The surface this nanobody covers on the addiction module toxin RelE, from the Bacteroidota/Chlorobiota group, is built from two helices, a strand near the N-terminus and the C-terminal tail of the chain shown. The structures and binding effects described here are all inferred by computation, and none has been observed experimentally.

Target sequence: MDRKAIVITRSEDGKRCIAVDQSNYEVILAFLGADKRHKSKFRDIANVILNGLRNTELYDKEEPDAKSKGVRAMKFFKGQENARIYCREVTREDKTFVIIASELLESKKTQKINQKILNIIHRVASYDYKEIIDPS

Starting nanobody: EVQLVESGGGLVQPGGSLRLSCAASGFTFSLYPMSWVRQAPGKGLEWIGRIKPLGFTKYNPSLKSLVTISRDNSKNTLYLQMNSLRAEDTATYYCARGSQRKSVAFDIWGQGTTVTVSS

Modelled complex:
Amino acid sequence: MDRKAIVITRSEDGKRCIAVDQSNYEVILAFLGADKRHKSKFRDIANVILNGLRNTELYDKEEPDAKSKGVRAMKFFKGQENARIYCREVTREDKTFVIIASELLESKKTQKINQKILNIIHRVASYDYKEIIDPS
Amino acid sequence: EVQLVESGGGLVQPGGSLRLSCAASGFTFSLYPMSWVRQAPGKGLEWIGRIKPLGFTKYNPSLKSLVTISRDNSKNTLYLQMNSLRAEDTATYYCARGSQRKSVAFDIWGQGTTVTVSS
Repeated sequence: MDRKAIVITRSEDGKRCIAVDQSNYEVILAFLGADKRHKSKFRDIANVILNGLRNTELYDKEEPDAKSKGVRAMKFFKGQENARIYCREVTREDKTFVIIASELLESKKTQKINQKILNIIHRVASYDYKEIIDPS
Repeated sequence: EVQLVESGGGLVQPGGSLRLSCAASGFTFSLYPMSWVRQAPGKGLEWIGRIKPLGFTKYNPSLKSLVTISRDNSKNTLYLQMNSLRAEDTATYYCARGSQRKSVAFDIWGQGTTVTVSS
């Protein structure tokens, strides 16, 4: 399923960037910018991603089955609403590594993957990001 | 309708500081990258910098040490803080909305506010 993404930040050397799915842009930006708590958590997650660091408490693989290949998640507010943003990773022809925030789950009420969550992950796994835009 | 209105311009002494504001209305301000651009008398447009919806900034390298761009999405307001002002900073200052179309950089402009740096 062909999708577009919009870049929202880059690493200092420009080799890694975070983008947001264009169709879900408004919903995801509203979540990330909702208040100081959301902004601060996203900055922690973005630091991990943009510097190529490993922190599975913040950003980790989310592949519960074979149809979930390539899906990762940004993890927000463990022990509270436990929100997730399901992501894809793409390497562009110029070797830029792009992490795309694809779909938001505002609250994960259980730790188990239910059919609702699995459907979201399968949709995200099916996305093909053909165009990545970085507006001025 | 869609509007950007700059304010805070005026006469300031060399070495002084000034904060400009840009009030946005008629669109969802929090979703758009916003820029400041200036034009000195008889000169072309000079891009100052841009701030993305979540607060990530980029600046004209020649001005980076002198300016700070911020936004308050709850007030639909863009800000430009300028420090250590000099006579060459005399200009009309515009805010502009980043376009979502590839063919143009900015699709909405304010009317501008004039800053005069003079002893």

Residues are numbered sequentially along each chain, with no antibody numbering scheme. At the start, the binder's Leu31, Pro53, Leu54 and Phe56 lie against the target's helices, around Leu29 and Phe42. Binder Lys52 hydrogen-bonds to the backbone of target Val7 and forms a salt bridge with Asp134. Each trial makes one swap in the reference, meaning the best design so far, and is judged against it.

The first trial, F56H in CDR2, is predicted to weaken binding. Phe56 rests against the target's Thr9 and Phe42, whereas the histidine variant cannot be placed reliably, so its contacts are unknown. A smaller, more polar ring probably makes a poorer partner for Phe42. The starting design remains the reference.

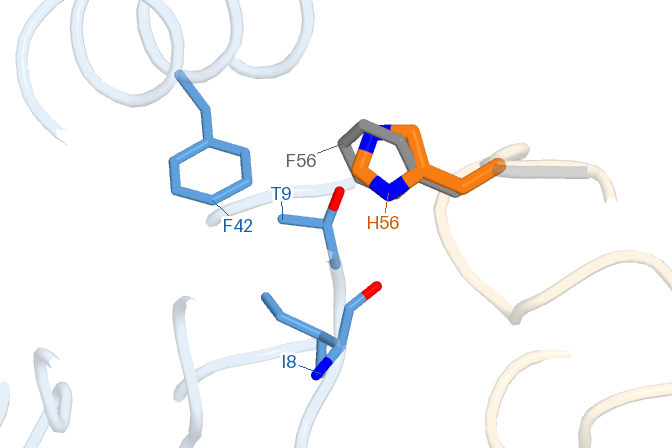
F56H laid onto the earlier pose, with the old side chain in gray, the new one in orange and target Ile8, Thr9 and Phe42 in blue. Dashes in these pictures mark polar contacts in a single prediction; only those that persist from model to model count as bonds in the text.

With Q100L in CDR3, the modelled interface improves greatly. The glutamine has no lasting contact with the target, but leucine settles against Ile6 on the strand and Pro135 on the tail. Both are nonpolar, so the gain plausibly comes from burying hydrophobic surface that an amide serves poorly. Leu100 is carried forward.

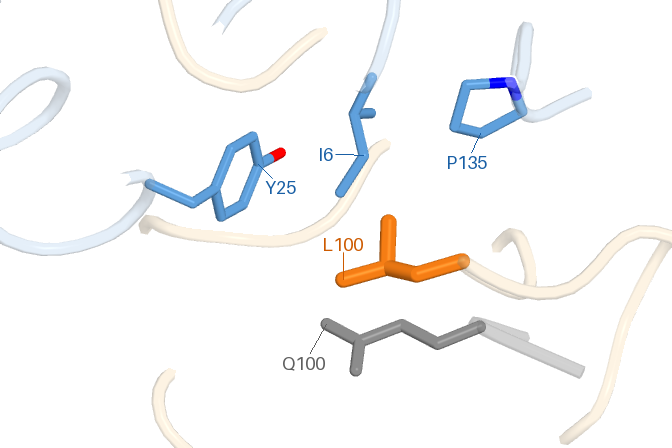
Q100L with target Ile6, Tyr25 and Pro135.

Two positions along, K102L leaves predicted binding about the same. Lysine and leucine alike only graze the target's Glu131 and Ile133, which suggests that neither a positive charge nor a hydrophobic group is engaged enough here to matter. The reference keeps Lys102.

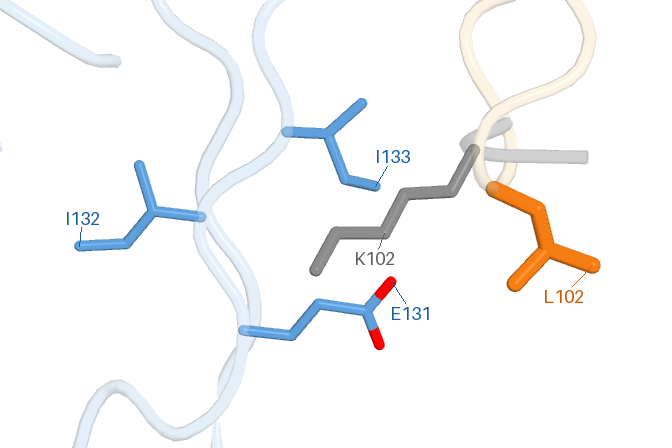
K102L beside target Glu131, Ile132 and Ile133.

The CDR1 swap P33Y is predicted to weaken binding severely. Proline sits against target Pro135. Tyrosine keeps that contact, reaches Ser136 and hydrogen-bonds to the Val7 backbone, while binder Ser103 gains a bond to the Asp134 backbone. But the pose shifts: binder Lys52 loses both its bond to Val7 and its salt bridge, and Phe56 leaves target Thr9. The large ring seems to fit only by displacing more valuable interactions, and Pro33 stays.

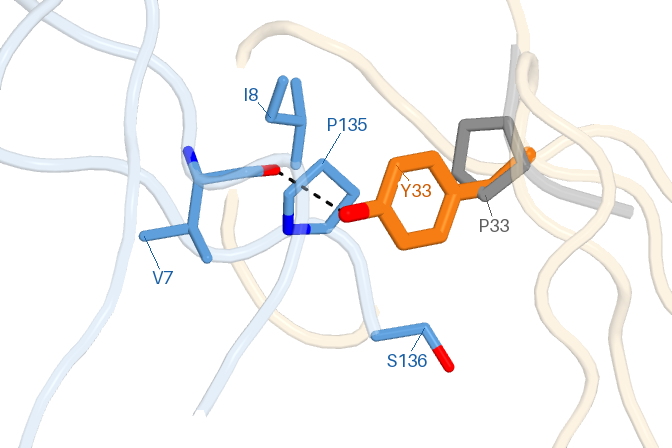
P33Y among target Val7, Ile8, Pro135 and Ser136.

Back in CDR2, L54D makes the modelled interface deteriorate sharply. Leu54 occupies a hydrophobic patch formed by the target's Leu29, Leu32 and Phe42, and the aspartate variant yields no trustworthy pose. The likely problem is that a short carboxylate would give up its water there with no charged partner, while filling less of the space. The swap is dropped.

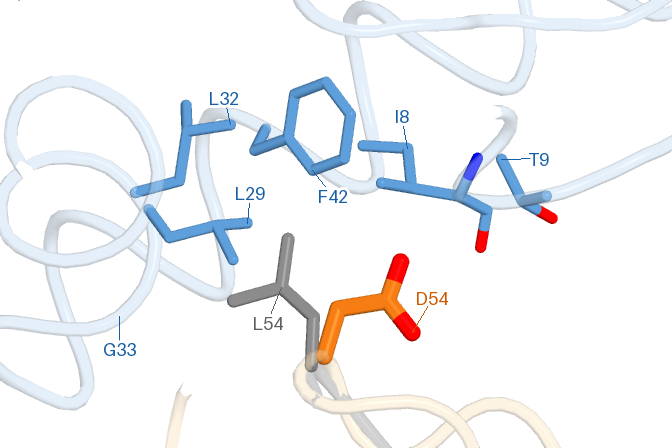
L54D laid onto the earlier pose, with target residues including Leu29, Leu32 and Phe42.

S99Y, in CDR3, is predicted to weaken binding. Serine only brushes target Pro135, and tyrosine does no more despite its size. Binder Ser103 picks up a hydrogen bond to the target's Asp134 backbone, so the contacts do not explain the loss. Ser99 is retained.

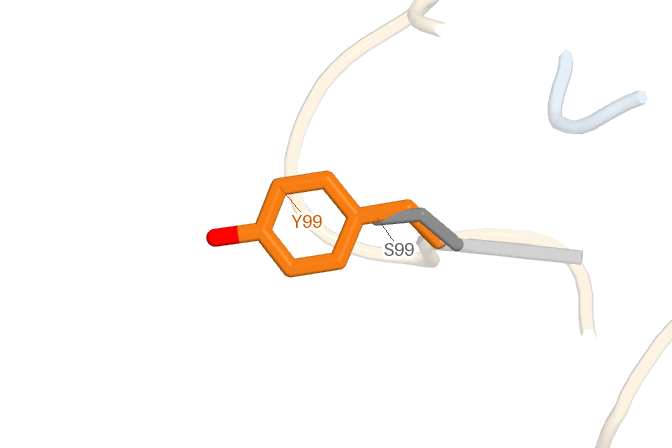
S99Y, with no target residue near enough to be drawn.

In the next trial, V104G, the modelled interface improves. Valine has no stable contact with the target, whereas the glycine backbone hydrogen-bonds to Ser136, and the binder's neighboring Ser103 bonds to the backbone of Asp134. Removing a branched side chain may let CDR3 adopt a shape that follows the target's tail. The Ser103 bond is evidently not sufficient by itself, since it also appears with P33Y and S99Y. Gly104 joins the reference.

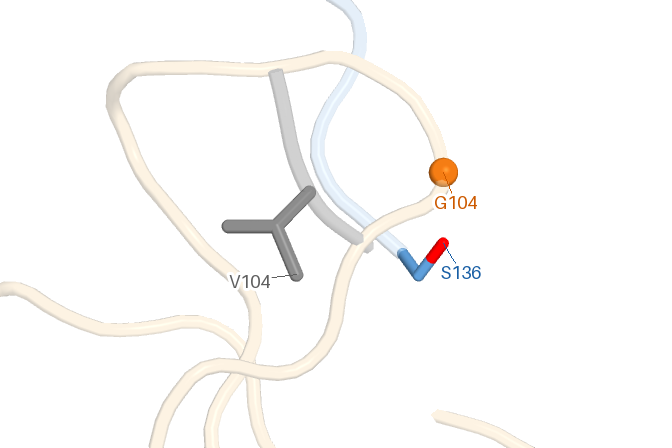
V104G near target Ser136, with the old binder laid onto the new pose.

P33H is predicted to weaken binding by a wide margin. In this reference the proline touches both Pro135 and Ser136 of the target. Histidine holds only Pro135, and binder Lys52 again loses its hydrogen bond to the Val7 backbone. Even a ring smaller than tyrosine's appears to disturb the fit, so the reference is unchanged.

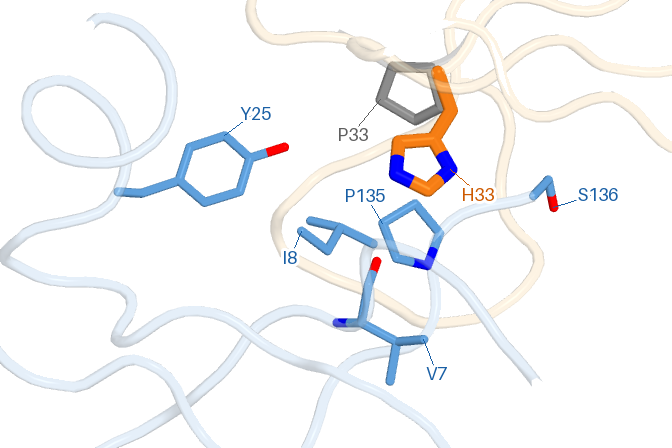
P33H with target Val7, Ile8, Tyr25, Pro135 and Ser136.

The CDR3 swap S103E is predicted to strengthen binding. Serine lies against target Asp134 and bonds to its backbone. Glutamate lacks that bond in this model, but extends along both Ile133 and Asp134. It also brings its negative charge near the aspartate's, which would ordinarily be unfavorable. The broader packing may outweigh the repulsion, though the contacts give only a partial explanation. Glu103 is carried forward.

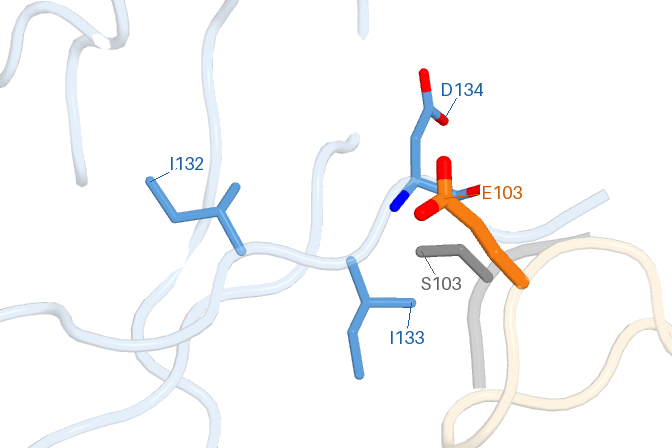
S103E alongside target Ile132, Ile133 and Asp134.

When P33H is tried with Glu103 in place, the modelled interface deteriorates markedly. Histidine once more keeps target Pro135 and gives up Ser136. This time the binder also loses the hydrogen bond from Ser35 to the Ser136 backbone, the contact of Leu100 with Pro135, and that of Phe106 with Ser136. The compact proline, which stays, probably lets the tail nestle among all these residues at once.

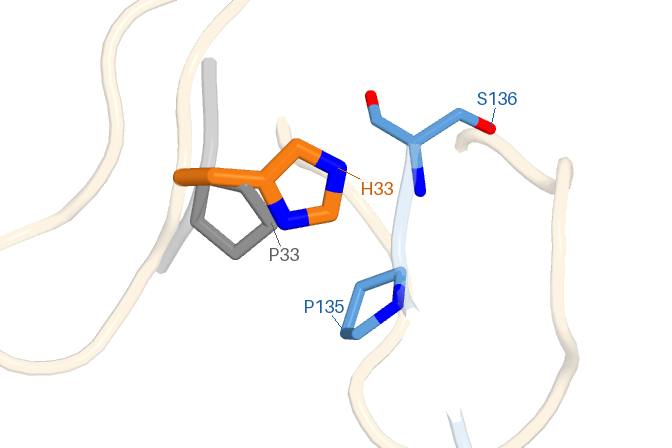
P33H next to target Pro135 and Ser136.

With F56Y, predicted binding is essentially unchanged. Phenylalanine by now contacts the target's Thr9, Phe42 and Arg43. Tyrosine retains only Thr9, and the backbone of binder Leu54 loses a hydrogen bond to Arg43. One would expect a cost, so the contacts do not account for the tie. Phe56 remains in the reference.

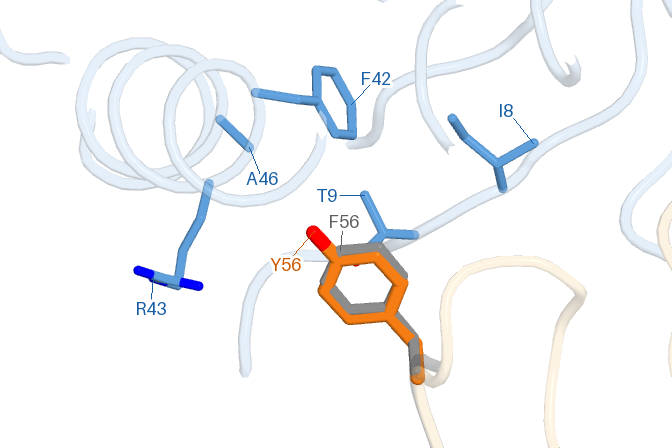
F56Y with target Ile8, Thr9, Phe42, Arg43 and Ala46.

At the same position, F56W is predicted to strengthen binding. Tryptophan preserves the phenylalanine's contacts with target Thr9, Phe42 and Arg43, extends to Ala46 and adds a hydrogen bond to Thr9. Binder Lys52 also gains a bond to the Pro135 backbone. The indole seems well matched to this spot, offering a broad face to the helix and an NH donor to the strand. Trp56 enters the reference.

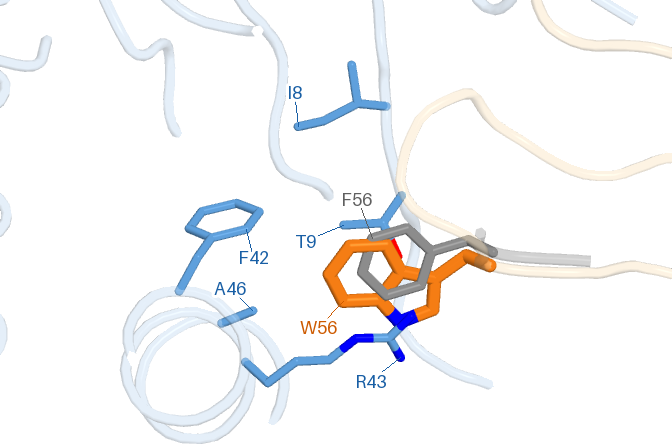
F56W with target Ile8, Thr9, Phe42, Arg43 and Ala46.

S30I, in CDR1, makes the modelled interface deteriorate badly. Either side chain only skims target Leu29, so nothing local explains a change this large. Farther away, binder Glu103 loses a hydrogen bond to the Asp134 backbone, which it does make in the current reference. The effect may therefore be indirect, and Ser30 is kept.

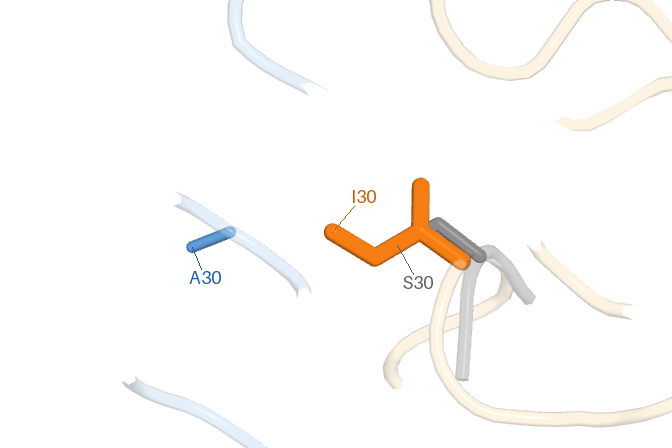
S30I near target Ala30.

E103L is predicted to weaken binding greatly. Leucine still lies against target Asp134, but glutamate's hydrogen bond to that backbone is gone, as is the bond from binder Gly104 to Ser136. Removing the negative charge apparently does not repay the loss of these polar links to the tail. The reference keeps Glu103.

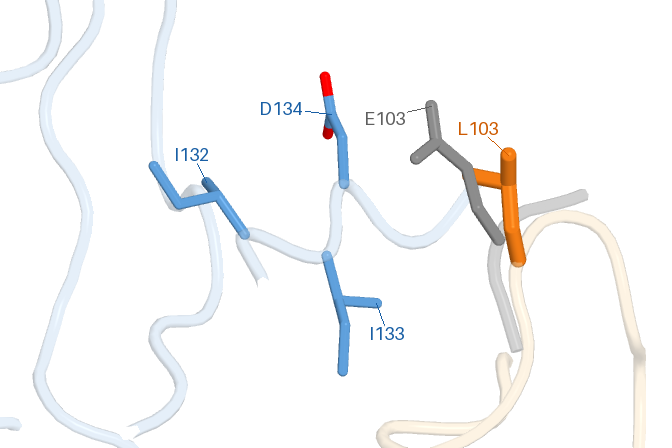
E103L alongside target Ile132, Ile133 and Asp134.

With E103R, the modelled interface deteriorates steeply. Arginine might seem a natural partner for target Asp134, yet it abandons glutamate's contacts there, bonds to the Ile132 backbone and ends up close to the target's positively charged Arg92. Elsewhere, binder Pro33 loses Ser136, and both Leu54 and Trp56 lose their hold on Arg43. Charge repulsion and a looser overall fit may both contribute. The swap is not kept.

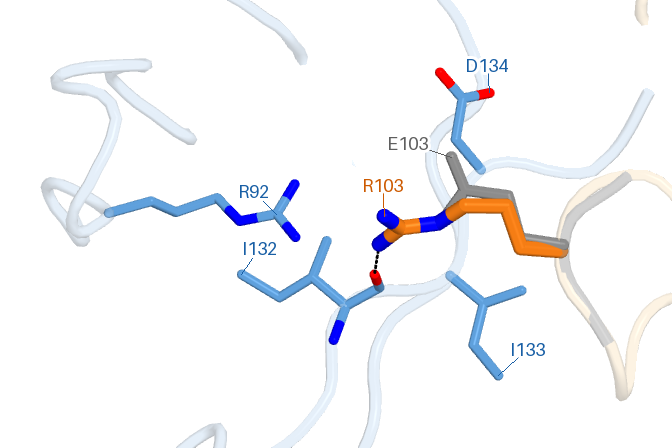
E103R with target Arg92, Ile132, Ile133 and Asp134.

The best design in the series is F56W + Q100L + S103E + V104G. It is predicted to bind much more strongly than the start, and its interface is modelled with confidence.

Final nanobody: EVQLVESGGGLVQPGGSLRLSCAASGFTFSLYPMSWVRQAPGKGLEWIGRIKPLGWTKYNPSLKSLVTISRDNSKNTLYLQMNSLRAEDTATYYCARGSLRKEGAFDIWGQGTTVTVSS

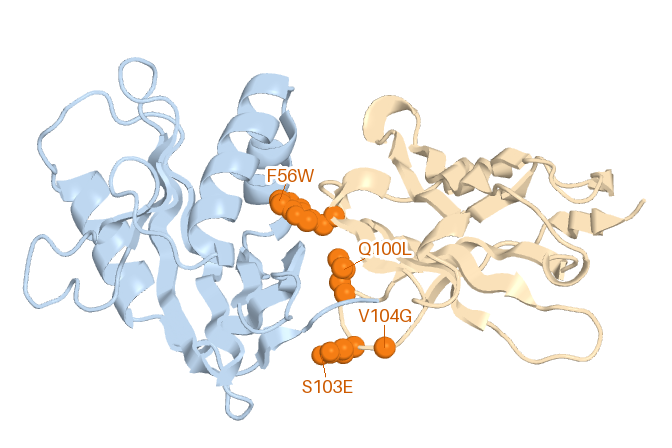
The whole final complex, with the target in pale blue, the binder in pale orange and the side chains that differ from the start as orange spheres.

Against this target, the predictions favor a binder that covers the helices with hydrophobic side chains and holds the tail through close packing and backbone hydrogen bonds. On the helical side, that means leucine at binder position 54 and a large aromatic at 56, with tryptophan the best of those tried. Leucine at 100 spans target Ile6 and Pro135. Binder Lys52 links strand and tail, although it is never itself varied. Along the tail, the models prefer compact proline at 33, glycine at 104 and glutamate at 103, despite the nearby target Asp134.

The predictions argue against aspartate at 54, histidine at 56, aromatic rings at 33, and leucine or arginine at 103. They also give no reason to add hydrophobic groups where the binder merely grazes the target: leucine at 102 makes no difference, while tyrosine at 99 and especially isoleucine at 30 are expected to weaken binding.